# Nanobody variants against the ATP synthase epsilon chain

The target was the ATP synthase epsilon chain from unclassified Candidatus Omnitrophota.

Target sequence: MAATIALRVLTSEGLVLEEEAVSVIAPGEPGYLGMLRNHAPLVTTLQPGKLTWRRPSGERRIARIGSGLLEVQRNRVTILTDAVSEPKTEASERGLTSSAT

Starting nanobody, numbered sequentially along the chain: EVQLVESGGGVVQPGGSLRLSCAASGFTSIPQFMYWYRQAAGIERELIASIYMDGSTYYVDSVKGRFTISRDNSENTMYLQMNSLRAEDTGLYYCAALVDDDDDPDLPGSFEYWGQGTLVTVSS

The predicted pose of the binder on its target:
Amino acid sequence: MAATIALRVLTSEGLVLEEEAVSVIAPGEPGYLGMLRNHAPLVTTLQPGKLTWRRPSGERRIARIGSGLLEVQRNRVTILTDAVSEPKTEASERGLTSSAT
Amino acid sequence: EVQLVESGGGVVQPGGSLRLSCAASGFTSIPQFMYWYRQAAGIERELIASIYMDGSTYYVDSVKGRFTISRDNSENTMYLQMNSLRAEDTGLYYCAALVDDDDDPDLPGSFEYWGQGTLVTVSS
Repeated sequence: MAATIALRVLTSEGLVLEEEAVSVIAPGEPGYLGMLRNHAPLVTTLQPGKLTWRRPSGERRIARIGSGLLEVQRNRVTILTDAVSEPKTEASERGLTSSAT
Repeated sequence: EVQLVESGGGVVQPGGSLRLSCAASGFTSIPQFMYWYRQAAGIERELIASIYMDGSTYYVDSVKGRFTISRDNSENTMYLQMNSLRAEDTGLYYCAALVDDDDDPDLPGSFEYWGQGTLVTVSS
């Protein structure tokens, strides 16, 4: 199951994050939204919160984002947001993955 | 050991009904997101319905009004009631779950799990 979904995050400064992910969890306004490959088309608003995704390597990544919009279709999650923190790798050094930028 | 096990597949005539189950075991917390995917011959599996821990649901247009996804959090089991089945509903039906383990102090993670699939055949 090495299938991926593309994750793209844009701000007023342009594209600030572009990665392949096995899964993406985003802070939708009605609640968190989870997306896997071949997710049905969907557009929703985002509230400020945590954006979490897992790379094919197994590495779990997190960033905090502001309000915005999310669109998923054609194996691409596109997030438009007013703010994005620097992404961090969750607890990866103890045998799963090394950090990557 | 985390496991998702689908059941309830079978052979049914067009217009018939089936009810699929996905039993989730081994999870330390209830999965936040659960999904049914369908794989027809020659096509990648595609999402057909999803249900979140709070009970909110999503459906693709091709199944709206015919399929109902539900979950019983006390039994950690998800269901798919399929009515008015059509030949194009034939395929391998997979349960999927996505867990956001928020027990970590400040860093939620995500983990995805897939079942083995249960076969649904709608034939004359």

Every structure and binding outcome here was predicted from a modelled interface, and none was measured.

## CDR3 and the strand leading to target Leu36

The first design combined L107Y and S110I in CDR3 and ranked better than the start, becoming the working design. The binder's Leu107 had only grazed target Glu90, while its Ser110 had hydrogen-bonded to target Ser23. Neither new residue held a steady contact in this model, so the contacts did not explain the gain.

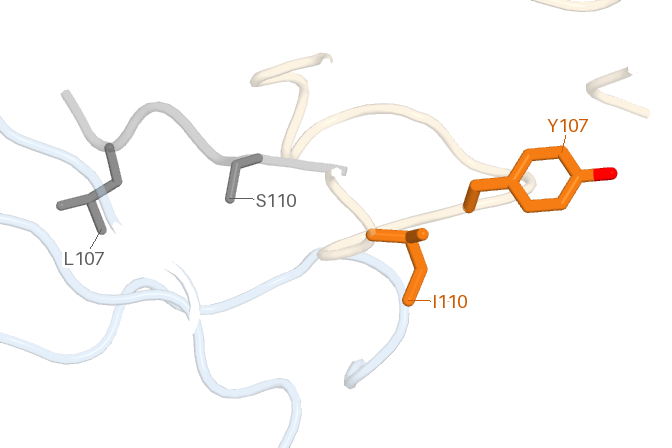
S110I and L107Y, with the old binder laid onto the new pose, old side chains in gray and new ones in orange; target residues, blue in close-ups, were too distant to draw. Throughout, dashed lines are the polar contacts of just the one model drawn; only those that persist from model to model count as bonds in the text.

Y52T in CDR2, together with L98Y in CDR3, was predicted to destabilize the complex severely. The binder's Tyr52 had rested on target Leu33, and its Leu98 against target Ser23, Ile25, Gly34 and Leu36. The variant could not be placed reliably. Losing one ring or crowding in another might have been responsible.

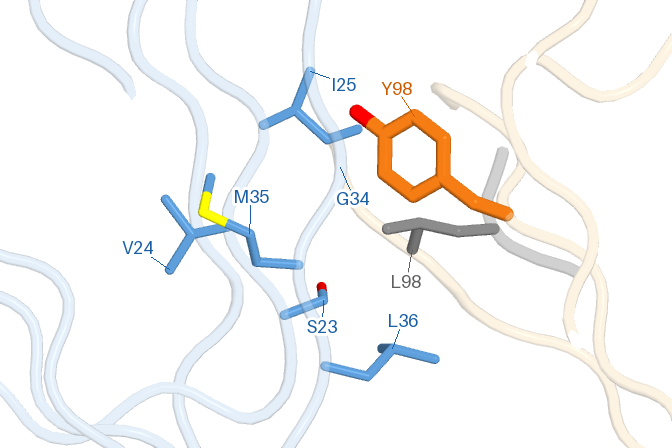
L98Y laid onto the earlier design's pose, beside target Ser23, Ile25, Gly34 and Leu36.

With Y35T in CDR1, the design ranked far worse. The binder's Tyr35 had hydrogen-bonded to the backbone of target Gly34 and leaned on target Leu36. No trustworthy pose emerged, but threonine was probably too short to do either job despite its hydroxyl.

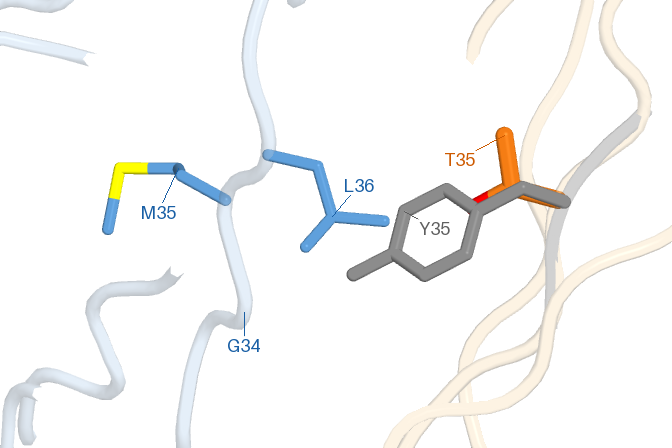
Y35T laid onto the earlier design's pose, with target Gly34, Met35 and Leu36.

## CDR3 beside target Arg54 and Arg60

F111S had a strongly positive predicted effect and was carried forward. The binder's Phe111 had only brushed target Arg54, whereas serine formed a hydrogen bond with target Arg60. Elsewhere in the loop, Asp102 gained a salt bridge to target Arg94, and Asp104 and Pro105 gained backbone hydrogen bonds to target Lys50 and Arg64, respectively. The binder's Asp100 lost its contacts with target Ile25 and Arg60. Trading a little-used ring for a small polar group seemed to let CDR3 settle differently.

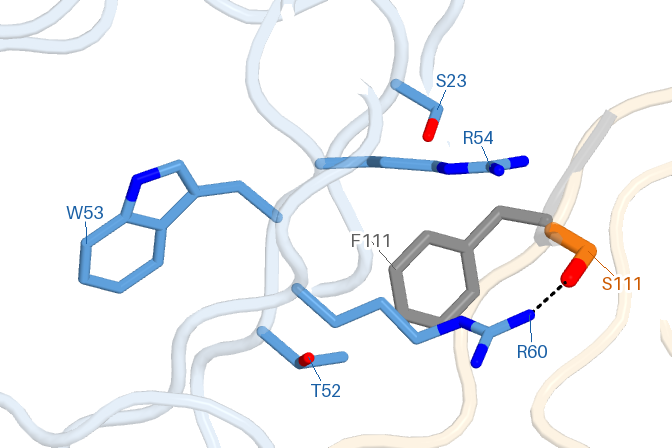
F111S among target Ser23, Thr52, Trp53, Arg54 and Arg60.

Next door, I110T ranked far worse. In the working design, which now carried Ser111, Ile110 nestled among target Ser23, Val24, Ile25, Thr52, Trp53, Arg54 and Arg60, with a backbone hydrogen bond to that last residue. Threonine merely skimmed this patch, and the loop's new bonds to target Arg94, Lys50 and Arg64 disappeared. A smaller, more polar side chain apparently could not anchor CDR3 there.

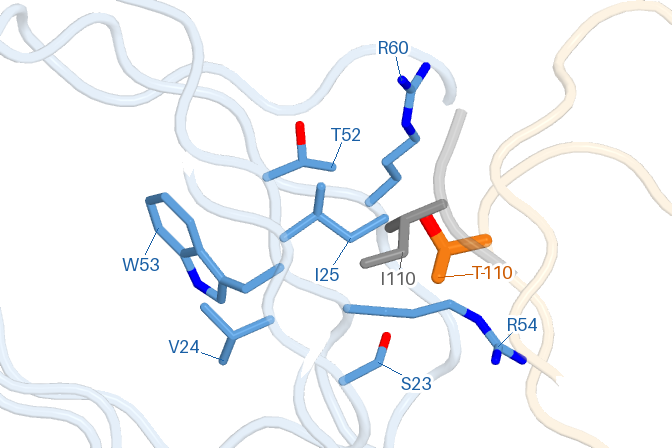
I110T against target Ser23 to Ile25, Thr52 to Arg54, and Arg60.

I110V was predicted to destabilize the complex greatly. Valine kept the backbone bond to target Arg60 and still lay against target Ile25, Trp53 and Arg54, but it no longer packed against Ser23, Val24, Thr52 or Arg60. The same loop bonds were lost as with threonine. Since valine is just one carbon smaller than isoleucine, the result suggested that filling the site mattered as well as being nonpolar.

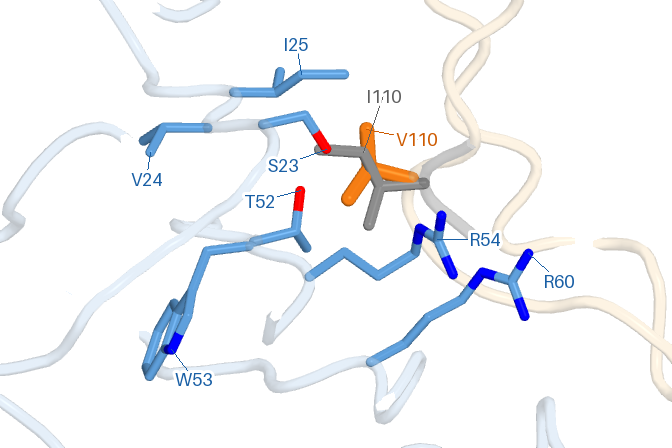
I110V with target Ser23 to Ile25, Thr52 to Arg54, and Arg60.

## CDR1 and its surroundings

The predicted effect of F33M was strongly negative. The binder's Phe33 had covered target Ile25, Tyr32, Leu33 and Gly34, and the methionine variant had no dependable pose. A flexible chain was presumably a poor stand-in for a flat, rigid ring on this strand surface.

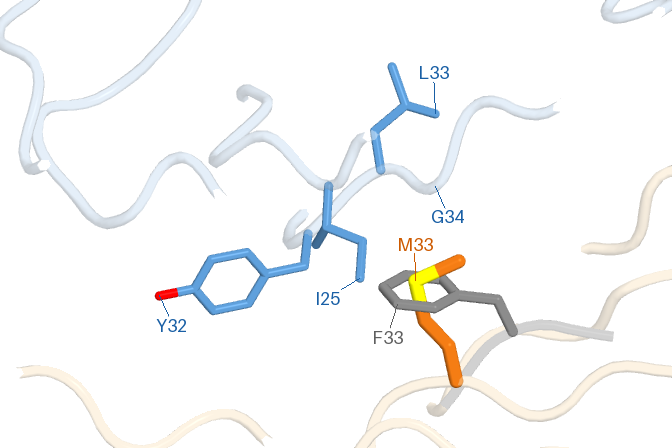
F33M near target Ile25, Tyr32, Leu33 and Gly34.

A design carrying I30E and Q32N ranked about the same as the working design and was not kept. Neither CDR1 position touched the target steadily, before or after. The binder's Leu47 lost contact with target Ala40, and its Tyr107 lost a backbone hydrogen bond to target Lys50, at no evident cost.

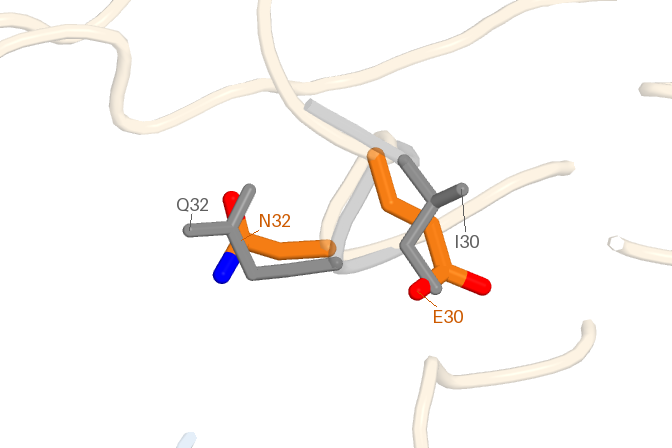
I30E and Q32N, with no target residue near enough to draw.

S29F in CDR1 and M53S in CDR2 were together predicted to stabilize the complex, and both joined the working design. Neither position had a steady target contact in either form, so the effect was probably indirect and could not be assigned to one substitution. In CDR3, Asp100 gained a hydrogen bond to target Thr52, and Asp102 gained a salt bridge to target Lys50 while nearing the like charge of target Glu90. The backbone bonds made by the binder's Asp104, Pro105 and Tyr107 were lost.

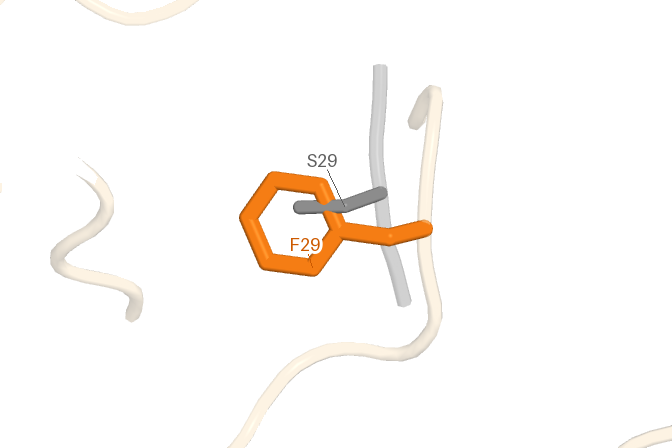
S29F, with no target residue within drawing range.

## The surface around target Ser23, Ile25 and Leu36

V99I had an essentially neutral predicted effect, and valine stayed. Both side chains only grazed target Ile25, leaving the extra carbon little to do. CDR3 regained the backbone bonds it had just lost and gave up the new contacts of Asp100 and Asp102, which suggested that neither arrangement alone decided the ranking.

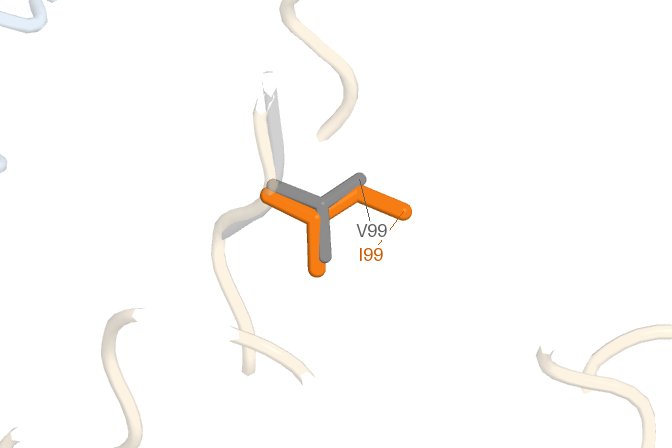
V99I, with no target residue close enough to show.

The Y35W design ranked far worse. Tryptophan lay against target Gly34 and Leu36 but lacked tyrosine's hydrogen bond to the Gly34 backbone. The binder's Tyr52 also lost its bond to that backbone, as did its Asp100 to target Thr52. Taken with Y35T, this pointed to a need for a hydroxyl held at the length of a tyrosine.

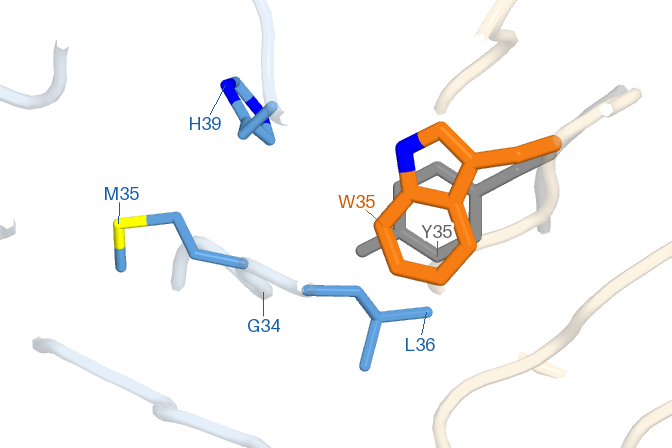
Y35W beside target Gly34, Met35, Leu36 and His39.

Pairing L98W with I110F gave a large negative predicted effect. The binder's Leu98 had fitted against target Ser23, Ile25, Gly34 and Leu36, and its Ile110 had filled the adjoining patch toward target Arg60. The variant's placement was too uncertain to read contacts from. Either aromatic ring, or both, may have been too bulky.

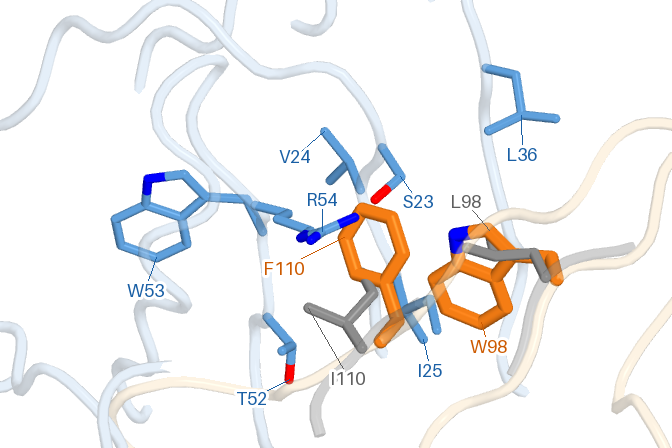
I110F and L98W laid onto the earlier design's pose, with target Ser23 to Ile25, Leu36 and Thr52 to Arg54.

E112Q was predicted to destabilize the complex sharply. The binder's Glu112 had formed a salt bridge with target Arg54 and a hydrogen bond with target Ser23. Glutamine instead bonded to the backbone of target Val22 and touched target Leu36. The binder also lost Pro108's packing against target Arg60 and Ile110's backbone bond to it. Because the two side chains are so alike in size, the charge was probably what held this end of CDR3 in place.

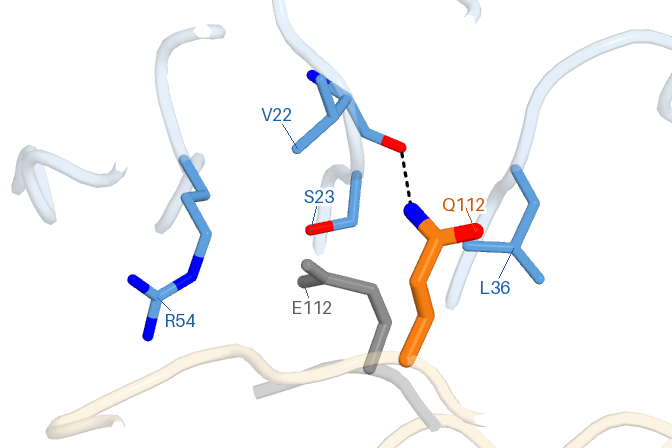
E112Q with target Val22, Ser23, Leu36 and Arg54.

## CDR3 near target Lys50 and Thr52

P108D left the ranking about where it was and was not adopted. The binder's proline had rested against target Arg60, while aspartate scarcely reached it and formed no salt bridge. That packing contact therefore looked dispensable.

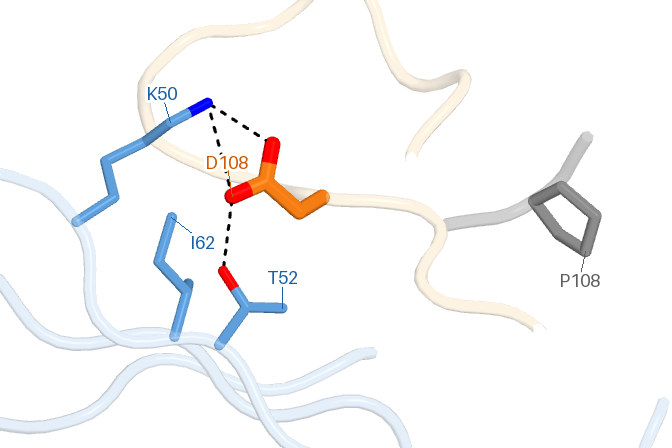
P108D, with the old binder laid onto the new pose, near target Lys50, Thr52 and Ile62.

The combination of D100F and G109S ranked far worse. The binder's Asp100 had touched target Ile25, paired with the charge of target Lys50 and hydrogen-bonded to target Thr52. Phenylalanine offered only packing, against target Ile25 and Tyr32. The binder's Ser109 bonded to target Arg60 and Glu90, which glycine had hardly reached, but its Ser111 lost the bond to Arg60 and its Ile110 slipped off target Val24. The new contacts apparently did not repay those displaced.

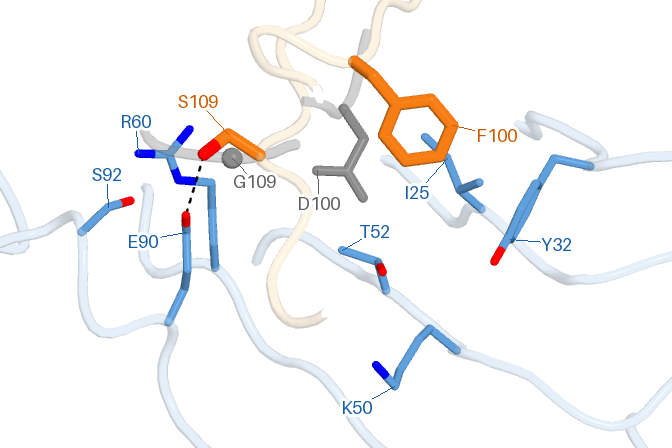
D100F and G109S among target Ile25, Tyr32, Lys50, Thr52, Arg60 and Glu90.

For D100Y alone, the predicted effect was negative. Tyrosine lay against target Ile25, Tyr32 and Thr52, but gave up the salt bridge to target Lys50 and the hydrogen bond to Thr52. Both aromatic substitutions were consistent with this spot favoring a small acidic group over added hydrophobic surface.

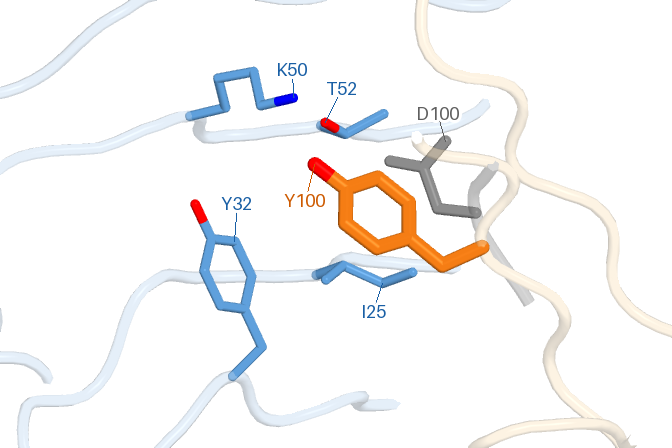
D100Y beside target Ile25, Tyr32, Lys50 and Thr52.

## Around the backbone of target Gly34

Y52T with L98H was predicted to destabilize the complex by a wide margin. The binder's Tyr52 had touched target Leu33 and bonded to the backbone of target Gly34, whereas threonine made no lasting contact. Its His98 kept contact with target Ser23, Ile25 and Leu36 and added a hydrogen bond to Ser23, but no longer met Gly34. Both designs containing Y52T fared very poorly, though each also replaced Leu98, so the cause remained unresolved.

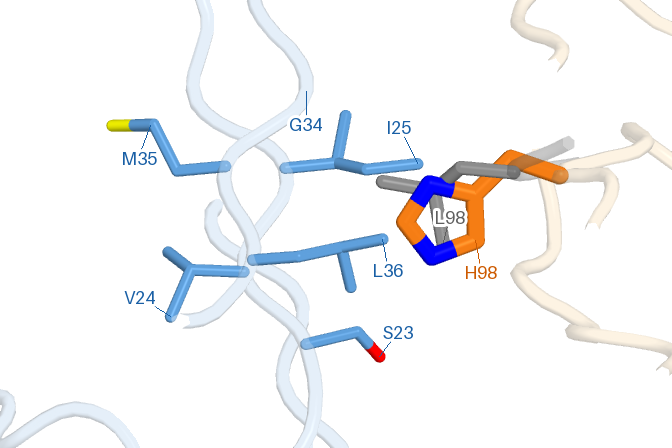
L98H with target Ser23 to Ile25 and Gly34 to Leu36.

A design with Y52W and D102A ranked worse. Tryptophan covered target Tyr32 and Leu33 but made no bond to the backbone of target Gly34. Alanine lost the salt bridge to target Lys50, although it also removed a like charge from beside target Glu90. Either missing polar contact could have accounted for the decline.

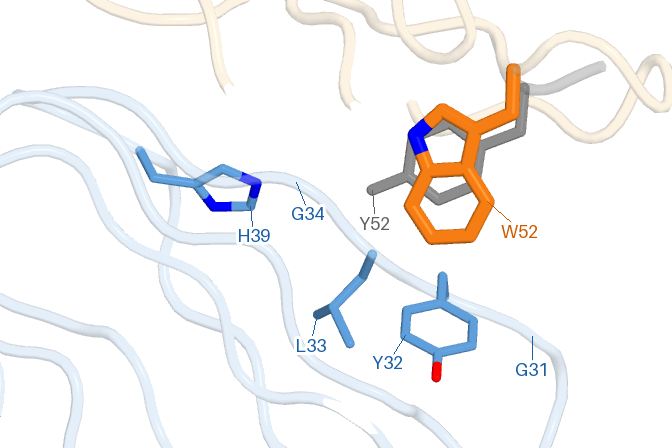
Y52W near target Gly31 to Gly34 and His39.

Y35H plus P108D had a negative predicted effect. Histidine only brushed target Gly34, Leu36 and His39, without tyrosine's hydrogen bond. This time the binder's Asp108 formed a salt bridge with target Lys50 and pressed against the like-charged target Glu90. P108D alone had been neutral, which made Y35H the likelier cause, although the aspartate's different contacts left some doubt.

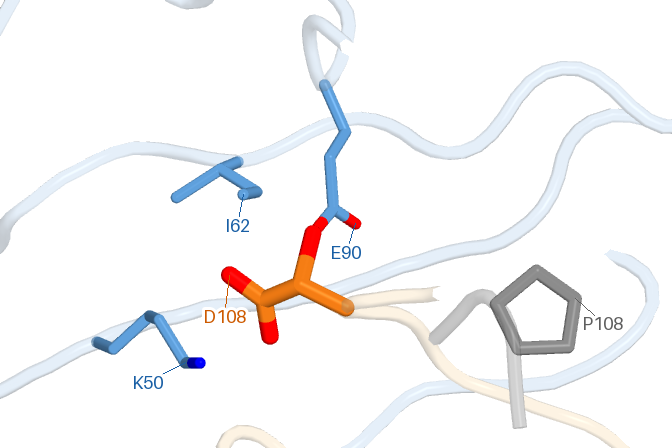
P108D, with the old binder laid onto the new pose, beside target Lys50, Ile62 and Glu90.

## The whole interface

The best design overall carried S29F, M53S, L107Y, S110I and F111S. It ranked far better than the start, and its interface was predicted with confidence.

Its sequence: EVQLVESGGGVVQPGGSLRLSCAASGFTFIPQFMYWYRQAAGIERELIASIYSDGSTYYVDSVKGRFTISRDNSENTMYLQMNSLRAEDTGLYYCAALVDDDDDPDYPGISEYWGQGTLVTVSS

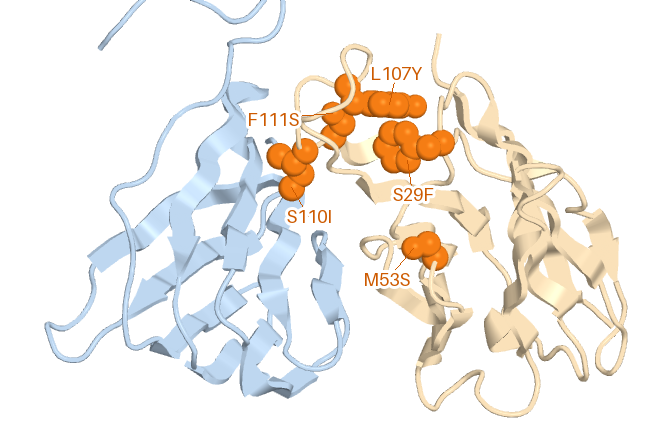
The whole final complex, with the target in pale blue, the binder in pale orange and side chains that differ from the start as orange spheres.

The predictions favored a binder that covered the target's strands with closely fitted side chains. The clearest cases were isoleucine at binder position 110, between target Ile25 and Arg60, phenylalanine at 33, over target Ile25 and Leu33, and tyrosine at 35, reaching the backbone of target Gly34. The binder's Leu98 and Tyr52 also appeared worth keeping, though they were only changed in paired substitutions. Its framework residues Tyr37, Glu44, Arg45, Leu47 and Trp114 met the target loop from Leu36 to Ala40, but were never varied.

Facing the target's basic residues, the models preferred acidic or small polar groups in CDR3: Glu112 for target Arg54, Asp100 for target Lys50 and Thr52, and Ser111 for target Arg60. Binder positions 30, 32, 99 and 108 tolerated the substitutions tried. The predictions argued against shrinking Ile110, neutralizing Glu112, placing aromatic rings at binder positions 100 or 111, and replacing Phe33 or Tyr35 with side chains that were only broadly similar.